Side-chain swaps in a minibinder against a 3'-5' exonuclease

The target is a 3'-5' exonuclease from Pseudomonadaceae, or possibly one domain of it. The site is a largely acidic helix with a small hydrophobic patch, together with neighboring loops.

Target sequence: MTHYVIDLETLGKKAPAPIVAIGCVRIDGLAITGERYWQIDLASAMAHGGVPDASTITWWLQQGDEARREIDGSTPGLDLPRALEQVAEFMLEQDGDRLVWGNGATFDNVILRRAFDDCAIEAPWPFWHDRDLRTILGLYPEAKAREFEGVKHHALHDARHEARMLIDALRMHEQRNSERGITVAPERDCRFEVGSGEAFGLQVVVDPAMPPNAIRLVQS

Starting minibinder, 64 residues: MRPRTEHEANEEVRRLIRALEDAGLPEAERDRALIEAAGDGRFLSTPRARQRLHVARRREAERS

Predicted complex (target, then binder):
């Protein structure tokens, strides 16, 4: 299972806001394994259906010079469809299912998917793989304590920070499951045999060759 | 005969692209070969295959 954290910088609060920067961070096995950053030409984003809002424009005008470079045209941005092709290429480099995390998904994932649709490019993930960082950080709020590194409101630096928080939250979740798992040591008076059972709608197979504190879920 | 997995289908597409690159074909000829292979049903339609085909078709359209 591969995770992608996306962060968008936009000129609006809802789809179809114009996207001006995309940060994307890949996570495998609780480690960052790839990072990408795209700057997008604002005129291109608007030409492909982006609709800005006034409050977001005003907010950007109030930011410092470093943050405003995301939107001020000081560096040439890509044509939006070309950027989206590269986003899809990055997310599809690895086979198998991918979870795509936004902060929140109702902003990042919805706006990005709308941009794919408006450019007539197939999004590289199905909508049921959308994940919301706000949900998991609500369950593991200690993961939010991580110190930010880089320039705030830079799409990659924000995405990297969010990815680090996600890794921490996923690690906490894994630890919580280990503490709450059904554990049967072979040397105790309880014997397990390989067989079928269900817990929480999943097929459960107990294998006595596995470590005493582990359970492997088996799909038929 | 079992159904081909996504990984196996994607490996087929990767092998085709590598073979075209190793043959030293220009990008336009590689794109046309990929488009032709897809039209012949020579590889399964996976998200990765569709993405690569989209790019090939888009580049070919821009060349004309």
């Amino acid at each position: 299972m591969t995770h992608y954290v996306i962060d968008l910088e936009t000129l609006g609060k809802k789809a179809p806001a114009p996207i001006v920067a995309i940060g994307c961070v890949r996570i495998d096995g609780l480690a960052i394994t790839g990072e990408r950053y795209w700057q997008i030409d604002l005129a291109s984003a608007m030409a492909h259906g982006g609709v800005p809002d006034a409050s977001t424009i005003t907010w950007w005008l109030q930011q410092g010079d470093e943050a405003r470079r995301e939107i001020d045209g000081s560096t040439p941005g890509l044509d939006l469809p070309r950027a989206l092709e590269q986003v899809a290429e990055f997310m599809l480099e690895q086979d198998g299912d991918r979870l795509v995390w936004g902060n929140g998904a109702t902003f990042d994932n919805v706006i990005l998917r709308r941009a794919f649709d408006d450019c007539a490019i197939e999004a590289p993930w199905p909508f049921w793989h959308d994940r919301d960082l706000r949900t998991i950080l609500g369950l593991y709020p200690e993961a939010k304590a991580r110190e930010f590194e880089g320039v705030k409101h830079h799409a990659l630096h924000d995405a990297r920070h969010e990815a680090r928080m996600l890794i921490d939250a996923l690690r906490m979740h894994e630890q919580r499951n280990s503490e709450r798992g059904i554990t049967v040591a072979p040397e105790r008076d309880c014997r397990f045999e390989v067989g079928s059972g269900e817990a929480f709608g999943l097929q459960v197979v107990v294998d006595p060759a596995m470590p005493p504190n582990a359970i492997r879920l088996v799909q038929s | 005969m079992r159904p081909r997995t996504e990984h196996e289908a994607n490996e087929e597409v990767r092998r085709l692209i590598r073979a075209l690159e190793d043959a030293g074909l220009p990008e336009a000829e590689r794109d046309r070969a990929l488009i032709e292979a897809a039209g012949d049903g020579r590889f399964l339609s996976t998200p990765r295959a569709r993405q690569r085909l989209h790019v090939a078709r888009r580049r070919e359209a821009e060349r004309s």

All structures and outcomes described here are predictions from a structural model, plausible but untested by experiment.

At the start, the binder's first helix gathers His7, Asn10 and Arg14 around Asp95 in a target loop. Its third helix lies along the target helix bearing Arg82, Glu85, Ala88, Glu89 and Leu92, and reaches Glu122 in another target loop. Each round is made from, and compared with, the best design so far, and only swaps that improve on it are kept.

What happens when E6D and E62K are made together? Predicted affinity is much lower. In the first helix, binder Glu6 only grazes the target, but in the third, Glu62 forms a salt bridge with target Arg82. Lysine would plausibly repel that arginine, though the variant cannot be placed reliably and neither swap is tested alone.

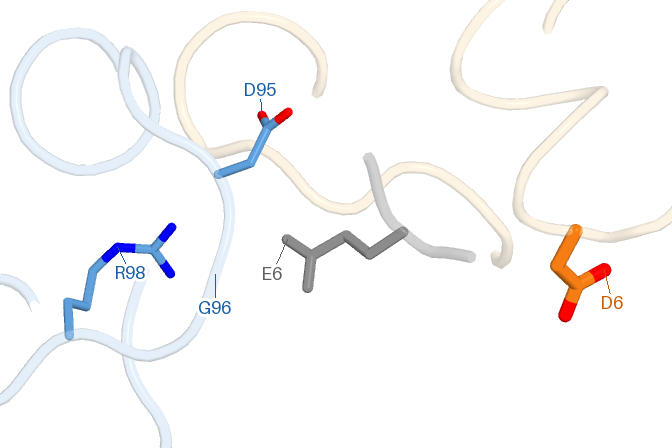
E6D is overlaid on the earlier pose near target Asp95, Gly96 and Arg98, with the old side chain gray, the new one orange and target residues blue. These views use one predicted model apiece and draw its polar contacts as dashes; the text goes by what most predictions agree on, which may be fewer bonds.

What does Q51L do in the third helix? It is predicted to strengthen binding and is carried forward. Leucine gives up the glutamine's hydrogen bond to the backbone of target Glu85 but still rests against Ala88, Glu89 and Leu92, while binder Pro47 gains contact with target Leu92. A nonpolar side chain probably suits this hydrophobic patch better than an amide.

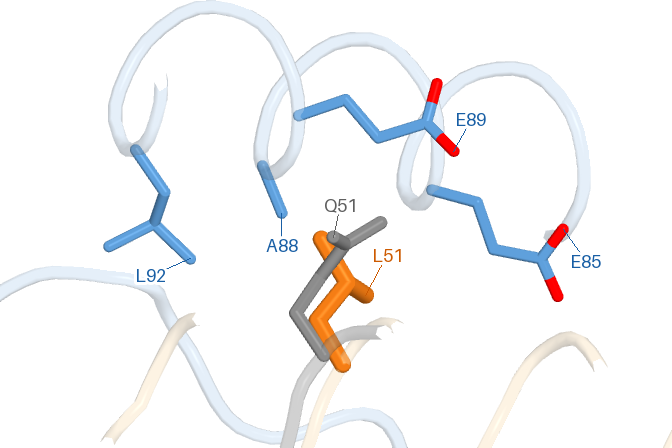
Q51L is shown with target Glu85, Ala88, Glu89 and Leu92.

How does R58D fare, farther along that helix? The calculation strongly disfavors it. Binder Arg58 lies against target Arg82, despite their like charges, and forms a salt bridge with target Glu85. The variant has no dependable binding position, perhaps because aspartate replaces that bridge with repulsion.

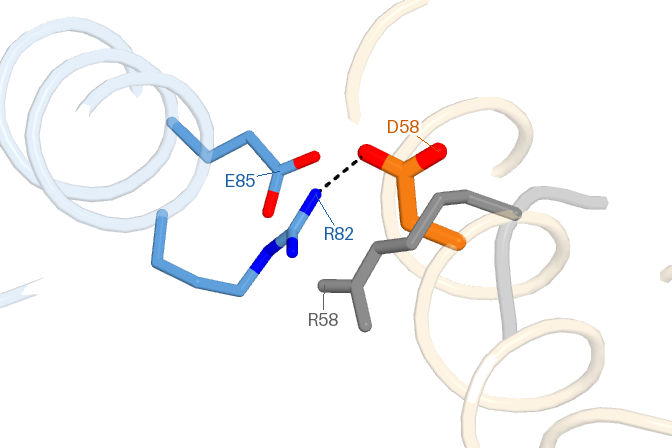
R58D is shown with target Arg82 and Glu85.

What about the longer acid, R58E? Predicted affinity again falls sharply. Binder Glu58 forms a salt bridge with target Arg82, but the bridge to target Glu85 is gone. Pairing with Glu85 appears to be worth more here than relieving the repulsion between arginines.

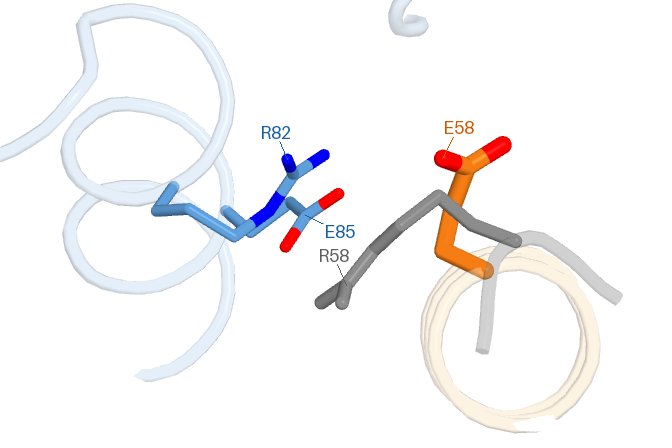
R58E appears beside target Arg82 and Glu85.

What follows from P47I, early in the third helix? It is predicted to weaken binding greatly. Binder Pro47 touches target Leu92, and with isoleucine the model cannot settle on a placement. Proline may help shape the start of the helix, but the contacts do not establish a cause.

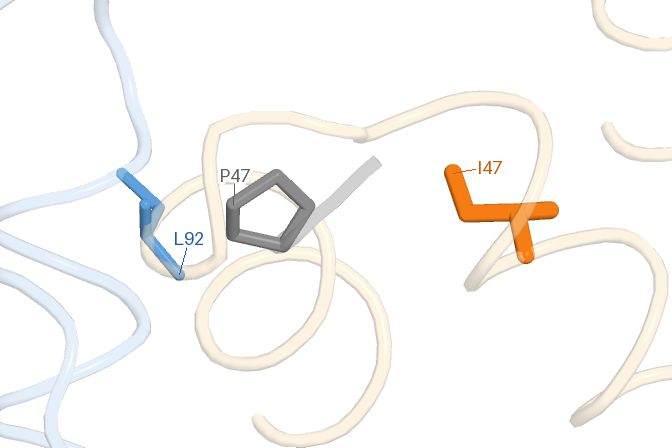
P47I is overlaid on the earlier pose beside target Leu92.

How does the first helix respond to E6K with N10A? The pair is heavily disfavored by the calculation. Binder Glu6 no longer sits as a like charge near target Asp95, but binder Asn10 and His7 lose their hydrogen bonds to that residue. Neither new side chain makes lasting contact, and a new salt bridge from binder Arg48 to Asp95 apparently fails to compensate.

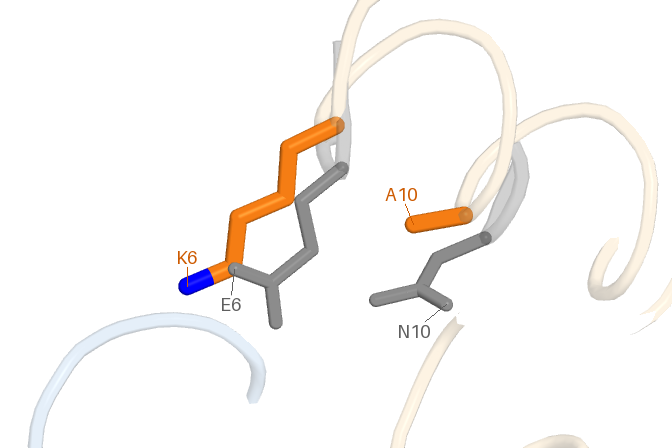
E6K and N10A are shown with the old binder overlaid on the new pose.

What is the effect of R50L in the third helix? Predicted affinity is far lower. Binder Arg50 forms a salt bridge with target Glu122, which leucine cannot do, and the variant has no reliable placement. That charge pair probably anchors the helix to the target loop.

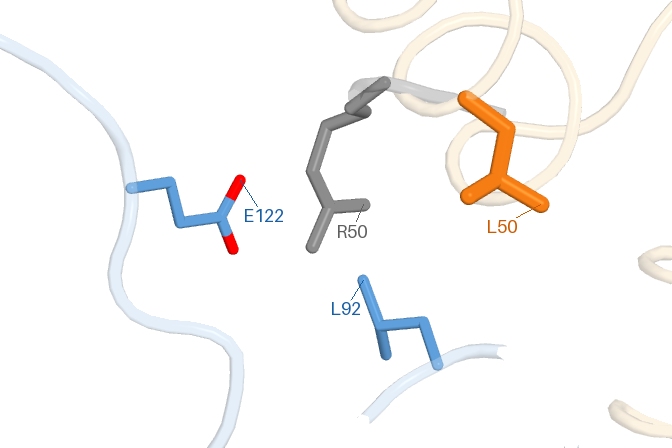
R50L is overlaid on the earlier pose near target Leu92 and Glu122.

Where does a round combining S45L and V55I lead? Predicted affinity is higher, and both swaps are kept. Binder position 45, in a loop, makes no lasting contact before or after. In the third helix, Val55 touches target Glu85, and the larger isoleucine also reaches Glu89. This may outweigh the loss of binder Pro47's contact with target Leu92 and binder Arg48's hydrogen bond to the target Glu93 backbone, but neither swap can be credited alone.

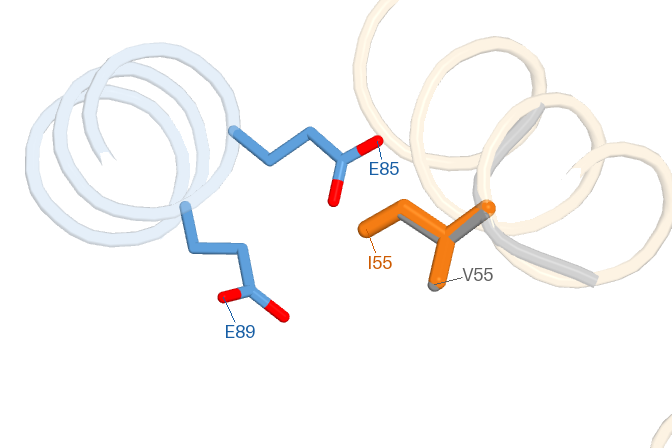
V55I is shown with target Glu85 and Glu89.

What do N10H and R14N do together? They are predicted to weaken binding. Binder Asn10 hydrogen-bonds to target Asp95, while binder Arg14 pairs with its charge and bonds to the target Glu93 backbone. Both replacements are polar, yet neither holds a contact, suggesting that reach and geometry matter. The links from binder His7 to target Asp95 and binder Glu62 to target Arg82 also disappear.

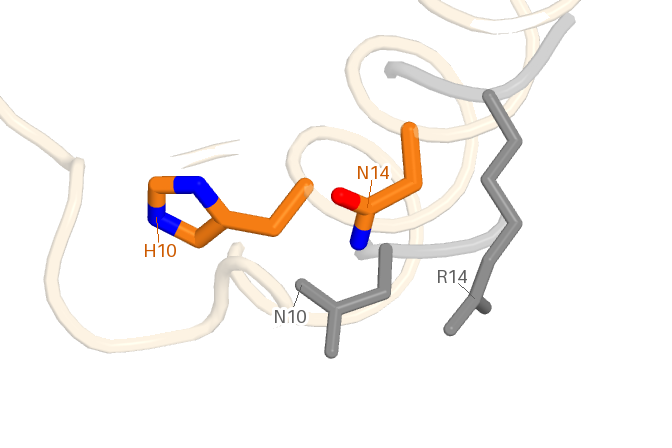
N10H and R14N are shown with the old binder overlaid on the new pose.

How does L51W fare? The calculation strongly disfavors it. Binder Leu51 nestles against target Ala88, Glu89 and Leu92, whereas the tryptophan variant finds no trustworthy position. The double ring may be too bulky to fit between the helices.

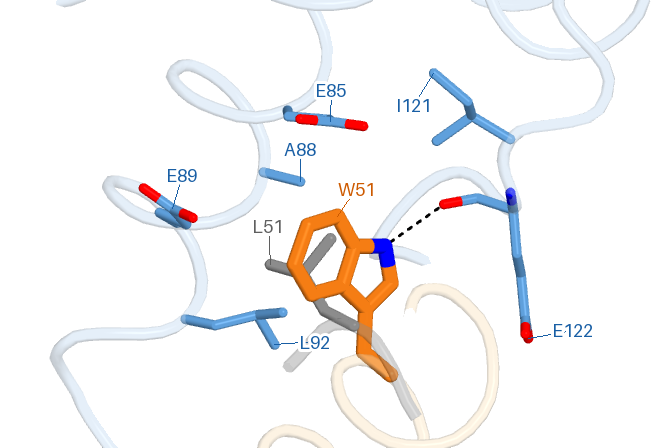
L51W is shown with target Glu85, Ala88, Glu89, Leu92, Ile121 and Glu122.

What about a single ring, with L51F? Predicted affinity is much lower here too. Phenylalanine keeps leucine's partners and adds target Glu85, and binder Arg48 regains its bond to the target Glu93 backbone. However, binder Arg14 loses target Glu93 and Asp95, and binder Ile55 loses target Glu89. The ring seems to gain local contact at the expense of the wider fit.

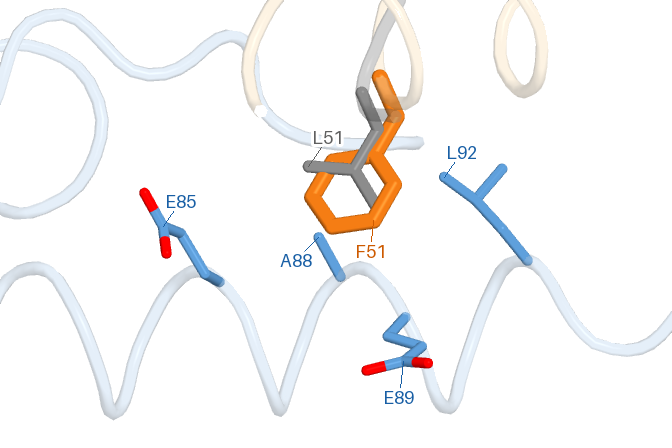
L51F appears among target Glu85, Ala88, Glu89 and Leu92.

What comes of pairing E6Y with R58D? The combination is predicted to weaken binding greatly. Binder Glu6 only brushes target Gly96, while binder Arg58 holds the bridge to target Glu85, and the variant cannot be placed with confidence. Given its earlier result alone, R58D could be enough to account for this.

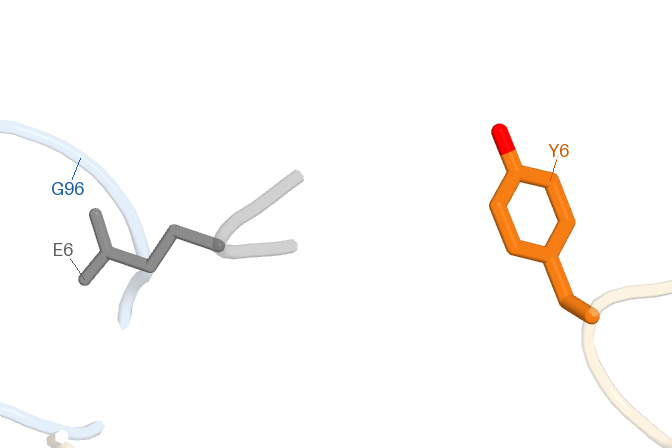
E6Y is overlaid on the earlier pose near target Gly96.

How does the calculation treat L51K? It is strongly disfavored. The fit of binder Leu51 against target Ala88, Glu89 and Leu92 gives way to an uncertain placement. Despite the acids nearby, lysine probably pays a price for bringing a charge onto the hydrophobic patch.

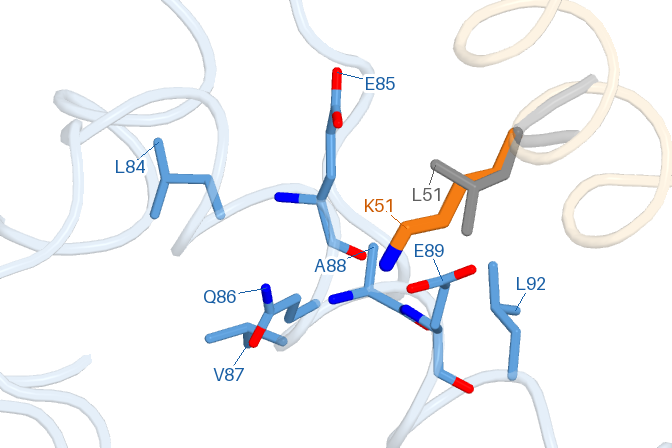
L51K is shown with target residues including Glu85, Ala88, Glu89 and Leu92.

What does the neutral swap R58Q do? Predicted affinity drops steeply. Glutamine only skims target Glu85, without the arginine's salt bridge or its contact with target Arg82, although binder His7 gains contact with target Asp95. Since an amide fares poorly as well as both acids, the position probably needs arginine's charge and reach.

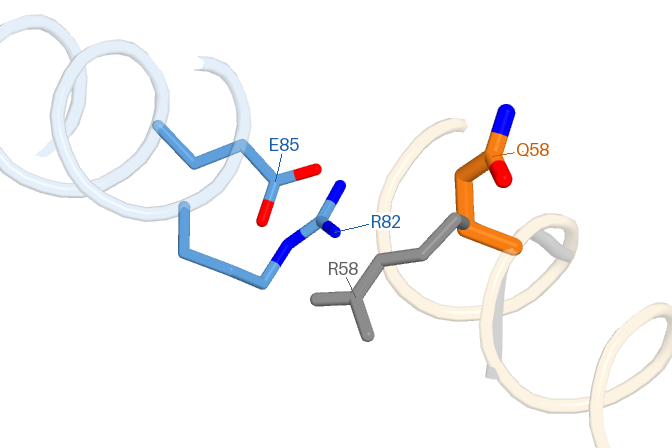
R58Q is shown with target Arg82 and Glu85.

What does E6Y do by itself? It is predicted to weaken binding substantially. Binder Glu6 hardly meets target Gly96, and tyrosine makes no lasting contact. Binder Pro47 regains target Leu92, but binder His7 and Asn10 lose their hydrogen bonds to target Asp95. Glu6 may support those bonds indirectly, in a way its own contacts do not explain.

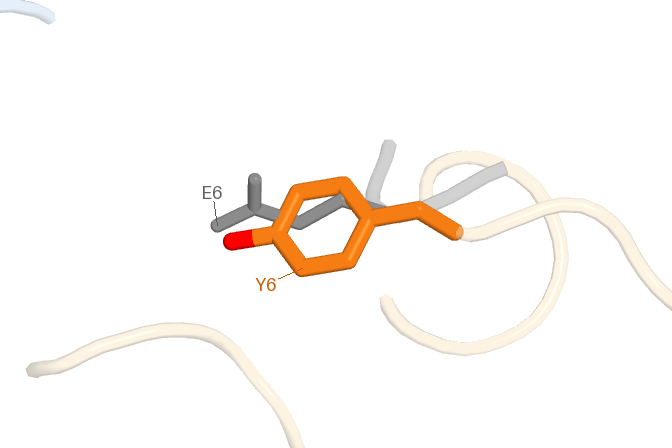
E6Y is shown with the old binder overlaid on the new pose.

And N10A by itself? Predicted affinity is far lower. Alanine loses the asparagine's hydrogen bond and close contact with target Asp95. The binder shifts, and its His7 and Arg14 lose hydrogen bonds to target Asp95 and the Glu93 backbone, respectively. Asn10 thus appears to hold a wider network in register.

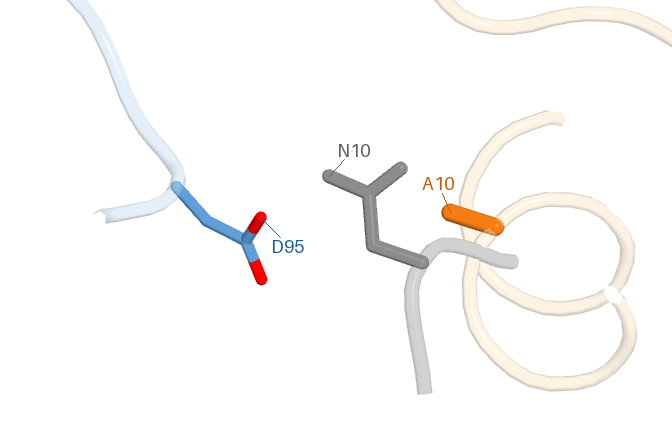
N10A is shown with target Asp95.

What results from R48M in the third helix? It is favored by the calculation and is kept. Binder Arg48 hydrogen-bonds to the backbone of target Leu92, whereas methionine lies against that leucine. As with Q51L, a backbone bond is given up, and the gain plausibly comes from better nonpolar cover of the patch.

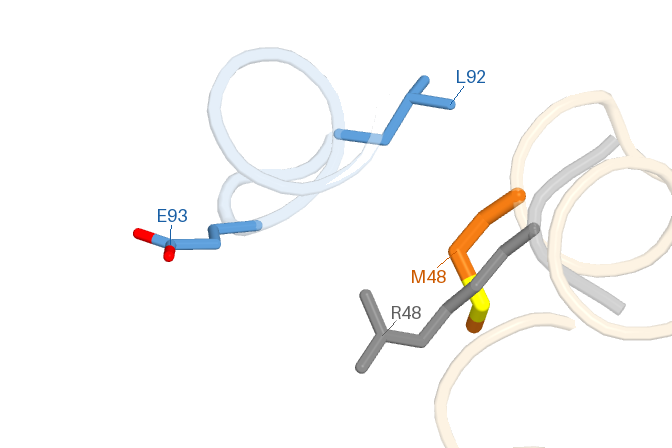
R48M appears beside target Leu92 and Glu93.

The best design overall carries S45L, R48M, Q51L and V55I. Its interface is modelled with confidence, and its predicted affinity is much higher than that of the start.

Final sequence: MRPRTEHEANEEVRRLIRALEDAGLPEAERDRALIEAAGDGRFLLTPMARLRLHIARRREAERS

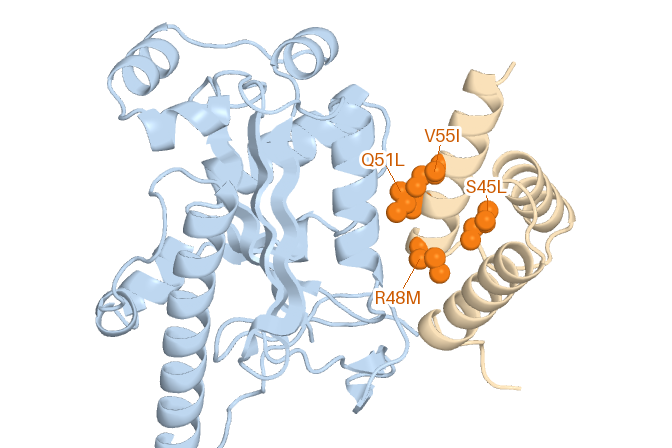
The final complex shows the target in pale blue and the binder in pale orange, with side chains that differ from the start as orange spheres.

Against this target, the predictions favor a nonpolar center flanked by polar anchors. In the center, they favor leucine at binder position 51 against target Ala88 and Leu92, and methionine at 48 against Leu92. Isoleucine at 55 spans target Glu85 and Glu89, though it is assessed only alongside S45L. Around these, binder Arg50, Arg58 and Glu62 pair with target Glu122, Glu85 and Arg82, respectively, and in the final design binder Arg52 pairs with target Glu89. On the first helix, binder His7, Asn10 and Arg14 supply the hydrogen bonds and positive charge that hold target Asp95.

The predictions disfavor aromatic bulk or lysine at binder position 51, acids or glutamine at 58, and swaps that remove the salt bridges or strip the network around target Asp95. They also favor keeping binder Glu6 and Pro47, which touch the target little yet prove costly to replace in the variants tried.